# A nanobody against a Leeuwenhoekiella response regulator

A tryptophan on one of the target's helices marks this binding site, alongside a short strand and nearby loops. The target is a response regulator receiver domain-containing protein from Leeuwenhoekiella, possibly just one domain of it. All structures and binding outcomes here are computed, and none has been measured.

Target: MEQEVFIIDDDKVICKVHQYLIAHVLKTVTSIFVDAAEALDVIQKNSFSKGYLIYLDINMPELNGWEFIKQLERLKNPERFVIILVTSSVDVADKWKASQFECVKGYVEKPLTKAKLINLNW

Starting nanobody: EVQLVESGGGLVQAGGSLGLSCSASGLTFREYSFGWYRQAPGKQREFVARIGKFGGEAYADTVKGRFTISRDNAKNTVYLQMNSLKPEDTAVYYCSSDRKRGPEYWGQGTLVTVSS

Folding the sequences together gives this model.
Amino acid sequence: MEQEVFIIDDDKVICKVHQYLIAHVLKTVTSIFVDAAEALDVIQKNSFSKGYLIYLDINMPELNGWEFIKQLERLKNPERFVIILVTSSVDVADKWKASQFECVKGYVEKPLTKAKLINLNW
Amino acid sequence: EVQLVESGGGLVQAGGSLGLSCSASGLTFREYSFGWYRQAPGKQREFVARIGKFGGEAYADTVKGRFTISRDNAKNTVYLQMNSLKPEDTAVYYCSSDRKRGPEYWGQGTLVTVSS
């Protein structure tokens, strides 16, 4: 299955740092979005058979990471989404909340590192 | 078929400690949340502890600070470490594999008896 790699964080510097790390570890092209709504719009216009690996921040203005995930779960063929949360939150409640979403396959505390990327087993 | 098998139950004196294990098979372990529940004679099964896919542990108020839930995805095993045990903790302890709406699969249980 062909898979797009998205990096979604409202901080453009963070996006570029994450892009460098992820592109080098996965050896693939990645797309940056500082606005989660733009990422959602692209996904909605693309083929329903296209898969997505999404490195997603939680705390973003307007459309936060939780609402973004909820919107994805309402779309056709939601199994095509693989979400890795990359967040500053170490809150037990956030980890539990993340566990409730089938498409969420990882939870990584910032800063993102090569070791953390390699240790994701999904 | 999904199987959850509890072990580690037994007799222990009040103030003591006991570790329970729950071995899971027939499911994709890392994709499930897990819980521990207990049932004392003549009582309804009650929640003890839960753990999500990424951690995010929670405990019943009656065990908070004394019990610790953990999981080992490499061993497909959930643990319940029980410290400072009280006679009121005497029960059959059940492991569950949980989905959004709560427990989906259950083990057969392991008996824990705490003597004074």
């Amino acid at each position: 299955m062909e898979q797009e790699v998205f990096i979604i964080d409202d901080d453009k510097v963070i996006c570029k740092v994450h892009q460098y790390l992820i592109a080098h570890v996965l050896k693939t092209v990645t797309s940056i979005f500082v606005d989660a709504a733009e990422a959602l719009d692209v996904i909605q216009k693309n083929s329903f058979s296209k898969g997505y690996l999404i490195y997603l921040d939680i705390n973003m203005p307007e459309l936060n990471g939780w609402e973004f995930i909820k919107q994805l779960e309402r779309l056709k063929n939601p199994e095509r989404f693989v979400i890795i949360l990359v967040t500053s939150s170490v809150d037990v409640a956030d980890k539990w909340k993340a566990s409730q979403f089938e498409c969420v396959k990882g939870y990584v505390e910032k800063p993102l590192t090569k070791a953390k990327l390699i240790n994701l087993n999904w | 078929e999904v199987q959850l098998v509890e072990s580690g139950g037994g007799l222990v004196q009040a103030g003591g400690s006991l570790g329970l294990s729950c071995s899971a098979s027939g499911l994709t372990f890392r994709e499930y949340s897990f819980g521990w529940y207990r049932q004392a004679p003549g009582k309804q099964r009650e929640f003890v502890a839960r753990i999500g896919k990424f951690g995010g542990e929670a405990y019943a108020d009656t065990v908070k600070g004394r019990f610790t839930i953990s999981r080992d995805n490499a061993k497909n095993t959930v643990y319940l470490q029980m410290n400072s045990l009280k006679p009121e903790d005497t029960a059959v302890y059940y492991c569950s594999s949980d989905r959004k709406r709560g427990p989906e699969y259950w083990g057969q249980g392991t008996l824990v008896t705490v003597s004074s």

Nanobody numbering is sequential, and every substitution is in the nanobody. At the start, its CDR1 loop pairs Glu31 with target Lys105, and its CDR3 pairs Arg99 with target Glu102. Ser33 and the CDR2 residue Arg50 lie against target Trp96. Also in CDR2, Lys53 hydrogen-bonds to the target backbone, and Phe54 rests on target Ala98, Ser99 and Val104 through Tyr107.

## Serine 33 to asparagine, lysine 100 to arginine

How does this variant compare with the start?

Prediction: It ranks higher, and both substitutions are kept. Asn33 still touches target Trp96 and adds a hydrogen bond to the Ser99 backbone. Where lysine only grazed target Gln100, Arg100 lies against it and forms a salt bridge with Glu73. These gains plausibly outweigh a lost hydrogen bond from the binder's Lys53 backbone and the approach of its Arg99 to the like-charged target Lys105.

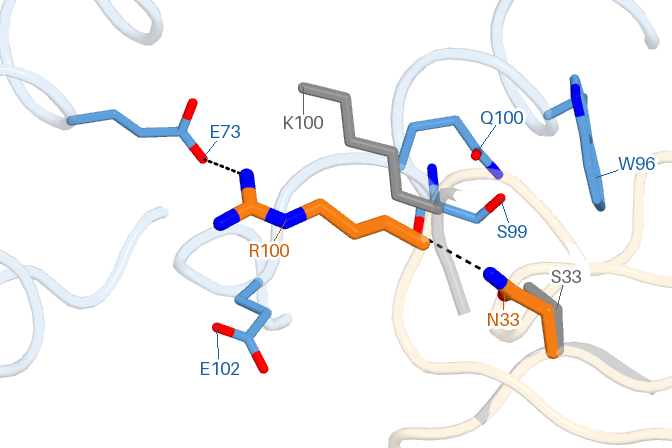
Serine 33 to asparagine and lysine 100 to arginine near target Glu73, Trp96, Ser99 and Gln100, with old side chains gray, new ones orange and target residues blue. Dashes in these pictures mark polar contacts in a single prediction; the discussion ignores those that don't recur across predictions.

## Glutamate 31 to leucine, glycine 56 to alanine

What do two nonpolar replacements do?

Prediction: The variant comes out ahead and becomes the best design so far. Leu31 trades the salt bridge with target Lys105 for packing, while Ala56 settles against target Lys95 and Trp96, which glycine only brushed. Asn33 leaves Trp96. Added nonpolar contact may explain the gain, since lysine offers a hydrocarbon stem as well as a charge.

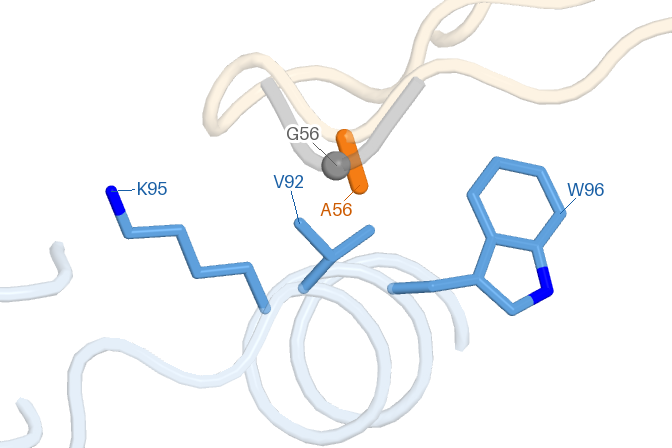
Glycine 56 to alanine beside target Val92, Lys95 and Trp96.

## Phenylalanine 54 to leucine, arginine 100 to lysine

How do these chemically similar replacements fare?

Prediction: They rank far lower, with no reliable binding pose. Leucine may be unable to cover the broad target patch under the flat Phe54 ring, though Arg100, which touched target Gln100, changes too.

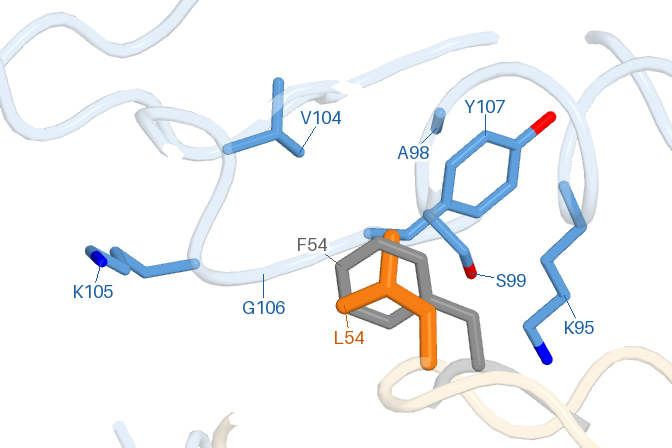
Phenylalanine 54 to leucine near target Ala98, Ser99 and Val104 through Tyr107.

## Arginine 50 to lysine, phenylalanine 54 to leucine

What if Leu54 has a different partner?

Prediction: This pair falls far behind, and its placement is uncertain. Suspicion of Leu54 grows, but lysine also lacks the flat guanidinium group of Arg50, which may suit the ring of target Trp96.

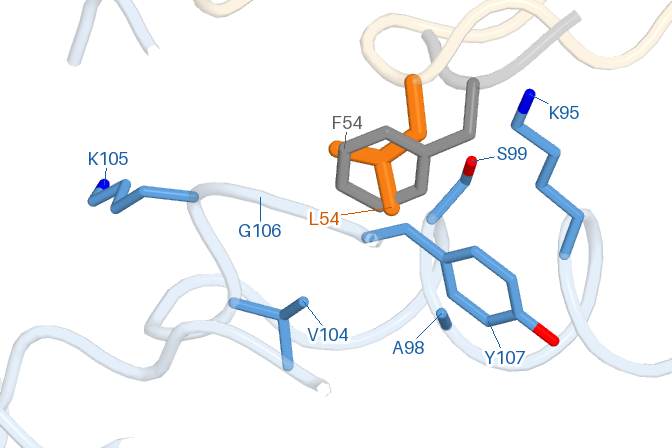
Phenylalanine 54 to leucine beside target Lys95, Ala98 and Tyr107.

## Arginine 30 to leucine, arginine 50 to histidine, phenylalanine 54 to methionine

What follows from changing CDR1 and CDR2 together?

Prediction: The combination is strongly deleterious and yields no dependable pose. It replaces Arg30, which hydrogen-bonded to the target Asn121 backbone, along with two packing residues, so the cause cannot be isolated.

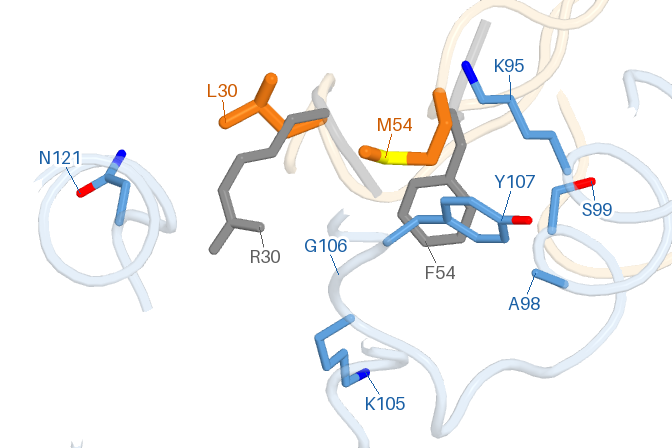
Phenylalanine 54 to methionine and arginine 30 to leucine, overlaid on the earlier pose near target Ala98, Tyr107 and Asn121.

## Arginine 30 to asparagine, asparagine 33 to serine

How do shorter polar residues in CDR1 compare?

Prediction: They rank far lower. Asn30 preserves the bond to target Asn121, but Ser33 loses the bond to the Ser99 backbone, and binder Arg100 slips off target Gln100. Serine may be too short here.

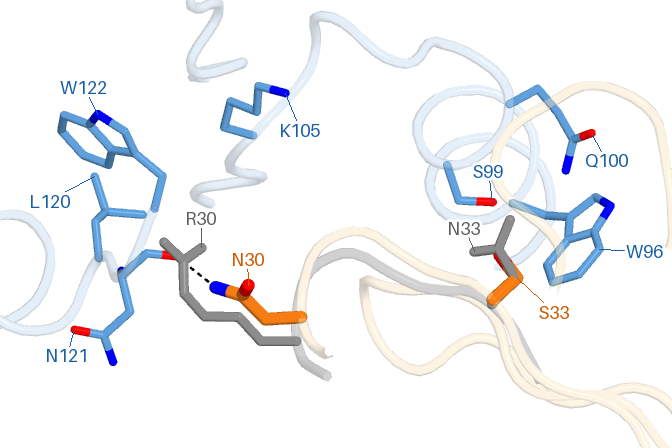
Arginine 30 to asparagine and asparagine 33 to serine near target Trp96, Ser99 and Asn121.

## Arginine 30 to histidine, lysine 53 to valine, alanine 56 to asparagine

Where does this trio rank?

Prediction: Far behind, without a trustworthy pose. Valine's side chain cannot reproduce the Lys53 hydrogen bonds to the backbone of target Phe101 and Val104. Asn56 might also crowd target Lys95 and Trp96, and His30 may contribute.

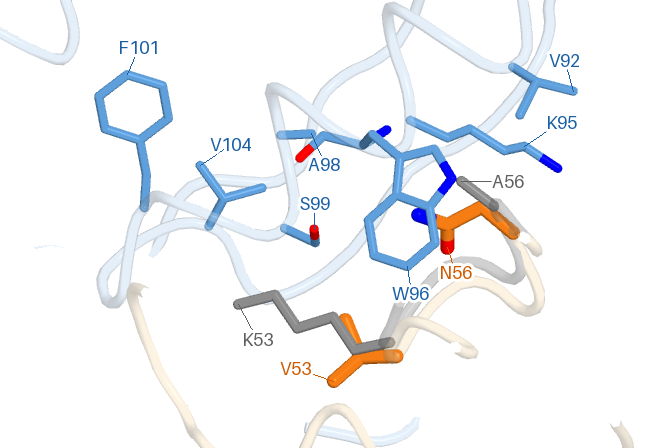
Alanine 56 to asparagine and lysine 53 to valine near target Lys95, Trp96, Phe101 and Val104.

## Arginine 50 to glutamine, isoleucine 51 to leucine, glycine 52 to proline

What does reworking this CDR2 stretch do?

Prediction: The variant ranks lower. Gln50 and Pro52 both touch target Trp96, while Leu51 makes no lasting contact. Despite gains by binder Phe54, Ala56 loses its hold on target Lys95 and Trp96, perhaps because rigid proline reshapes the loop.

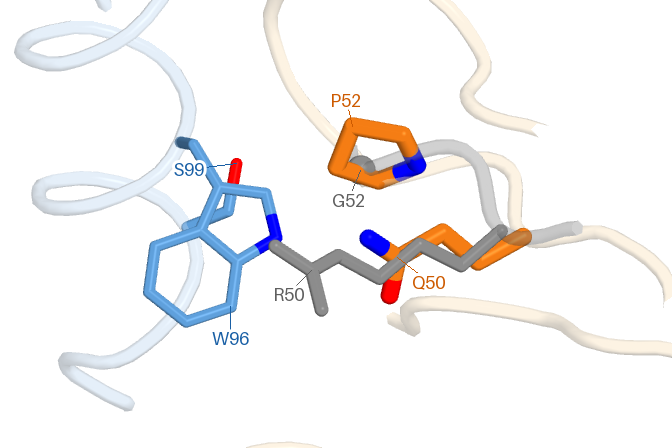
Glycine 52 to proline and arginine 50 to glutamine near target Trp96 and Ser99.

## Phenylalanine 54 to valine, arginine 99 to histidine, arginine 101 to methionine

How do these CDR2 and CDR3 substitutions fare?

Prediction: They come out far behind, with the pose unresolved. Valine is much smaller than Phe54, and mostly uncharged histidine is a poor substitute in the Arg99 salt bridge to target Glu102. Arg101 bonded to target Gln100 through its backbone, so its part is less clear.

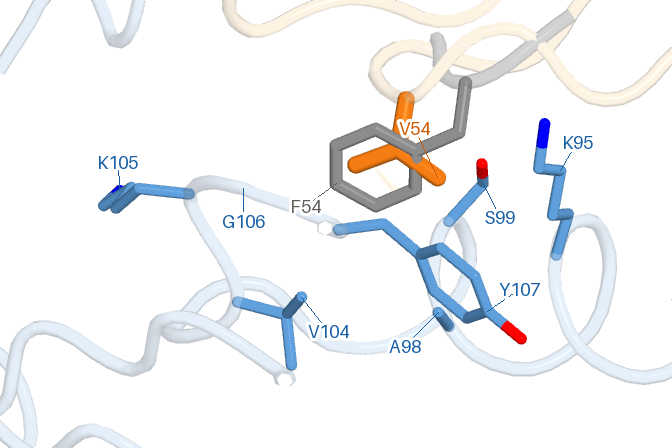
Phenylalanine 54 to valine near target Ala98, Val104 and Tyr107.

## Arginine 30 to lysine, leucine 31 to glycine

What is the effect of this CDR1 pair?

Prediction: It is about neutral and is not carried forward. Lys30 keeps the bond to target Asn121 and adds packing on Trp122, while binder Asn33 regains target Trp96. These may offset Gly31 losing contact with target Lys105.

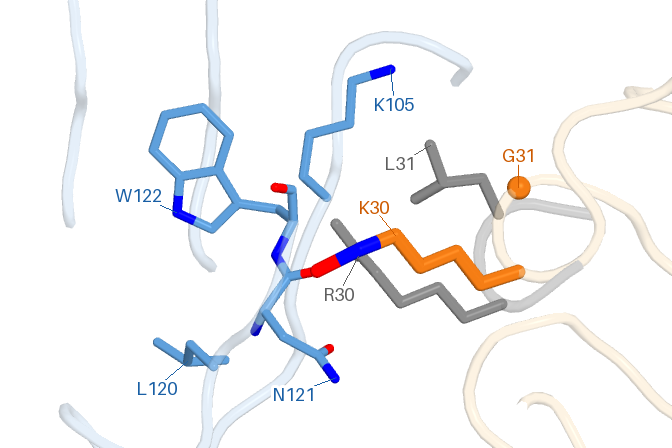
Arginine 30 to lysine and leucine 31 to glycine near target Lys105, Asn121 and Trp122.

## Phenylalanine 34 to methionine, glutamate 57 to tyrosine, alanine 58 to lysine

What happens at positions with no steady target contact?

Prediction: The set is beneficial and joins the best design so far. Lys58 reaches target Trp96, Tyr57 skims it, and Met34 stays clear of the target. Binder Asn33 now packs against target Ser99, and Arg101 takes over the Gln100 packing from Arg100. Lysine suits an aromatic neighbor, but its share of the gain is not isolated.

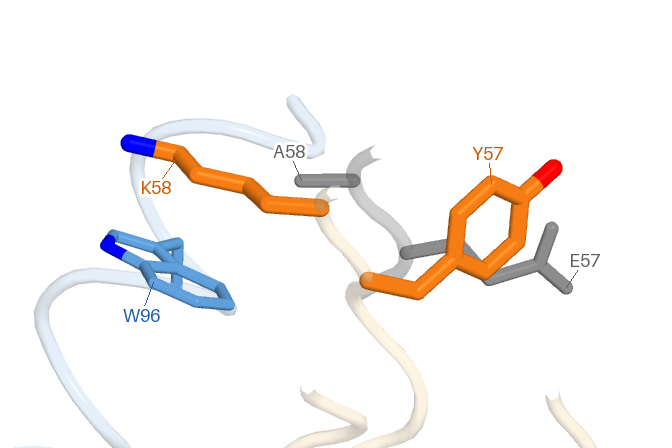
Alanine 58 to lysine and glutamate 57 to tyrosine beside target Trp96.

## Arginine 30 to serine, arginine 50 to leucine

How does removing two positive charges compare?

Prediction: It ranks lower. Leu50 still meets target Trp96, but Ser30 gives up the Asn121 bond and the Trp122 packing, probably for lack of reach. Binder Asn33 and Arg101 also lose packing.

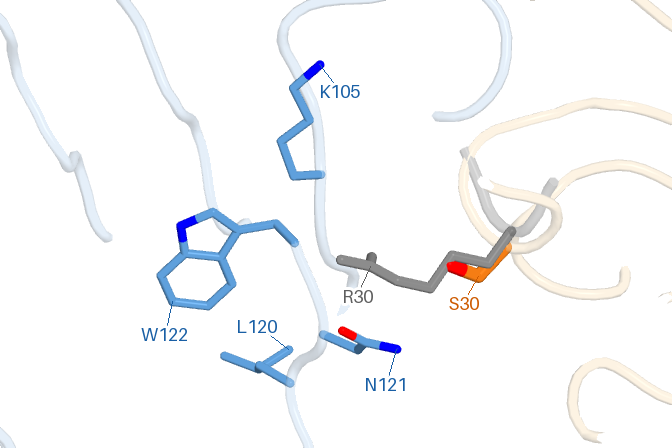
Arginine 30 to serine near target Asn121 and Trp122.

## Glycine 52 to serine, arginine 100 to lysine

What do these modest substitutions do?

Prediction: They are strongly deleterious. Ser52 gains contact with target Trp96 and a hydrogen bond to Ser99, but Lys100 fails to keep arginine's salt bridges to target Glu73 and Glu102. Arginine's broader charged group may be needed, though binder Asn33 and Ala56 also lose packing, possibly because of Ser52.

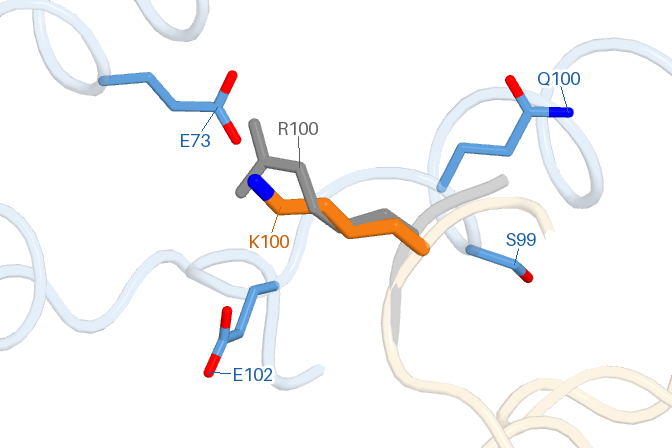
Arginine 100 to lysine near target Glu73, Gln100 and Glu102.

## Asparagine 33 to histidine, tyrosine 57 to leucine, lysine 58 to isoleucine

How does this set compare?

Prediction: It falls far behind, and no convincing pose emerges. Histidine may fit poorly where Asn33 met target Ser99, and isoleucine lacks the length and charge that Lys58 brought to target Trp96. Tyr57 had only a glancing contact to lose.

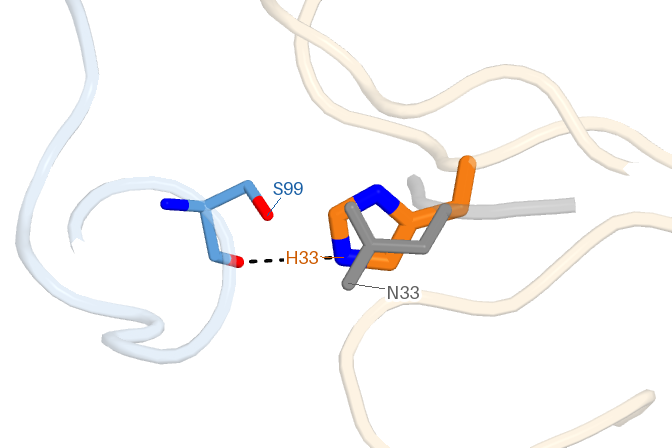
Asparagine 33 to histidine beside target Ser99.

## Lysine 53 to arginine, phenylalanine 54 to leucine, alanine 56 to tryptophan

What comes of resizing these CDR2 residues?

Prediction: The variant ranks far lower and cannot be placed reliably. Besides losing the Phe54 ring, it adds bulk where Lys53 met the target backbone and Ala56 met target Lys95 and Trp96. Any of these could be responsible.

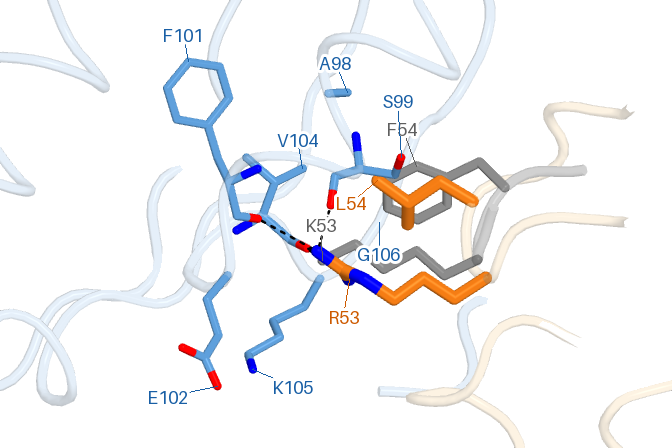
Phenylalanine 54 to leucine and lysine 53 to arginine near target Ser99, Phe101 and Val104.

## Arginine 50 to leucine, arginine 99 to tyrosine

How do uncharged residues fare at these positions?

Prediction: They come out far behind. Leu50 keeps touching target Trp96, and Tyr99 hydrogen-bonds to Lys105 but forfeits the salt bridge to Glu102. Binder Arg100 also loses its bridge to target Glu73, suggesting that weaker charge pairing is costly.

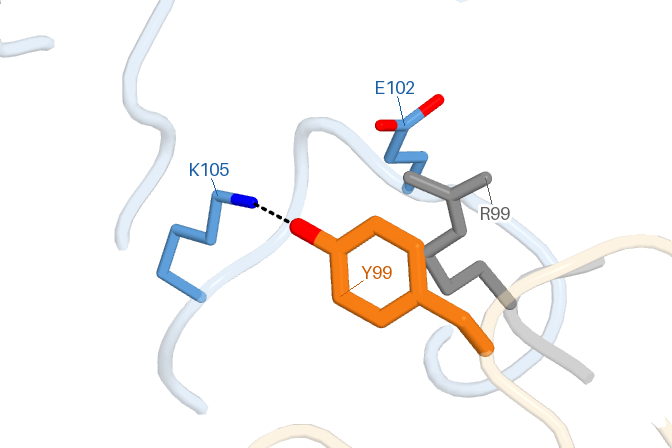
Arginine 99 to tyrosine near target Glu102 and Lys105.

## What this target wants

The best design overall carries Leu31, Asn33, Met34, Ala56, Tyr57, Lys58 and Arg100. It ranks far above the start, with a confidently predicted interface.

Final nanobody: EVQLVESGGGLVQAGGSLGLSCSASGLTFRLYNMGWYRQAPGKQREFVARIGKFGAYKYADTVKGRFTISRDNAKNTVYLQMNSLKPEDTAVYYCSSDRRRGPEYWGQGTLVTVSS

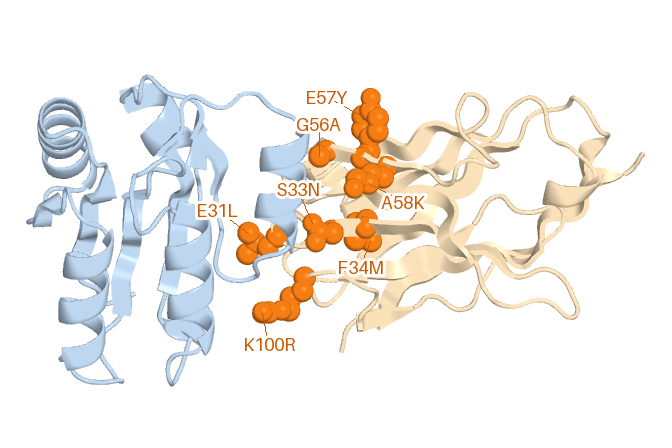
The final complex, with the target pale blue, the nanobody pale orange and side chains that differ from the start as orange spheres.

The predictions favor a binder that surrounds target Trp96 with Arg50, a small Ala56 and a long Lys58. They favor Phe54 across the patch from target Ala98 to Tyr107, with Lys53 and Asn33 hydrogen-bonding to the nearby target backbone. In CDR3, they favor Arg99 and Arg100 facing target Glu102 and Glu73, and Arg101 against Gln100. Position 30 appears to suit arginine or lysine reaching target Asn121 and Trp122, while position 31 needs no negative charge.

The predictions argue against aliphatic residues at binder position 54, replacing Arg50 or Gly52, and weakening the CDR3 salt bridges. Every variant lacking Phe54 loses its reliable pose, but substitutions always come in groups here, so each single-position preference remains an inference.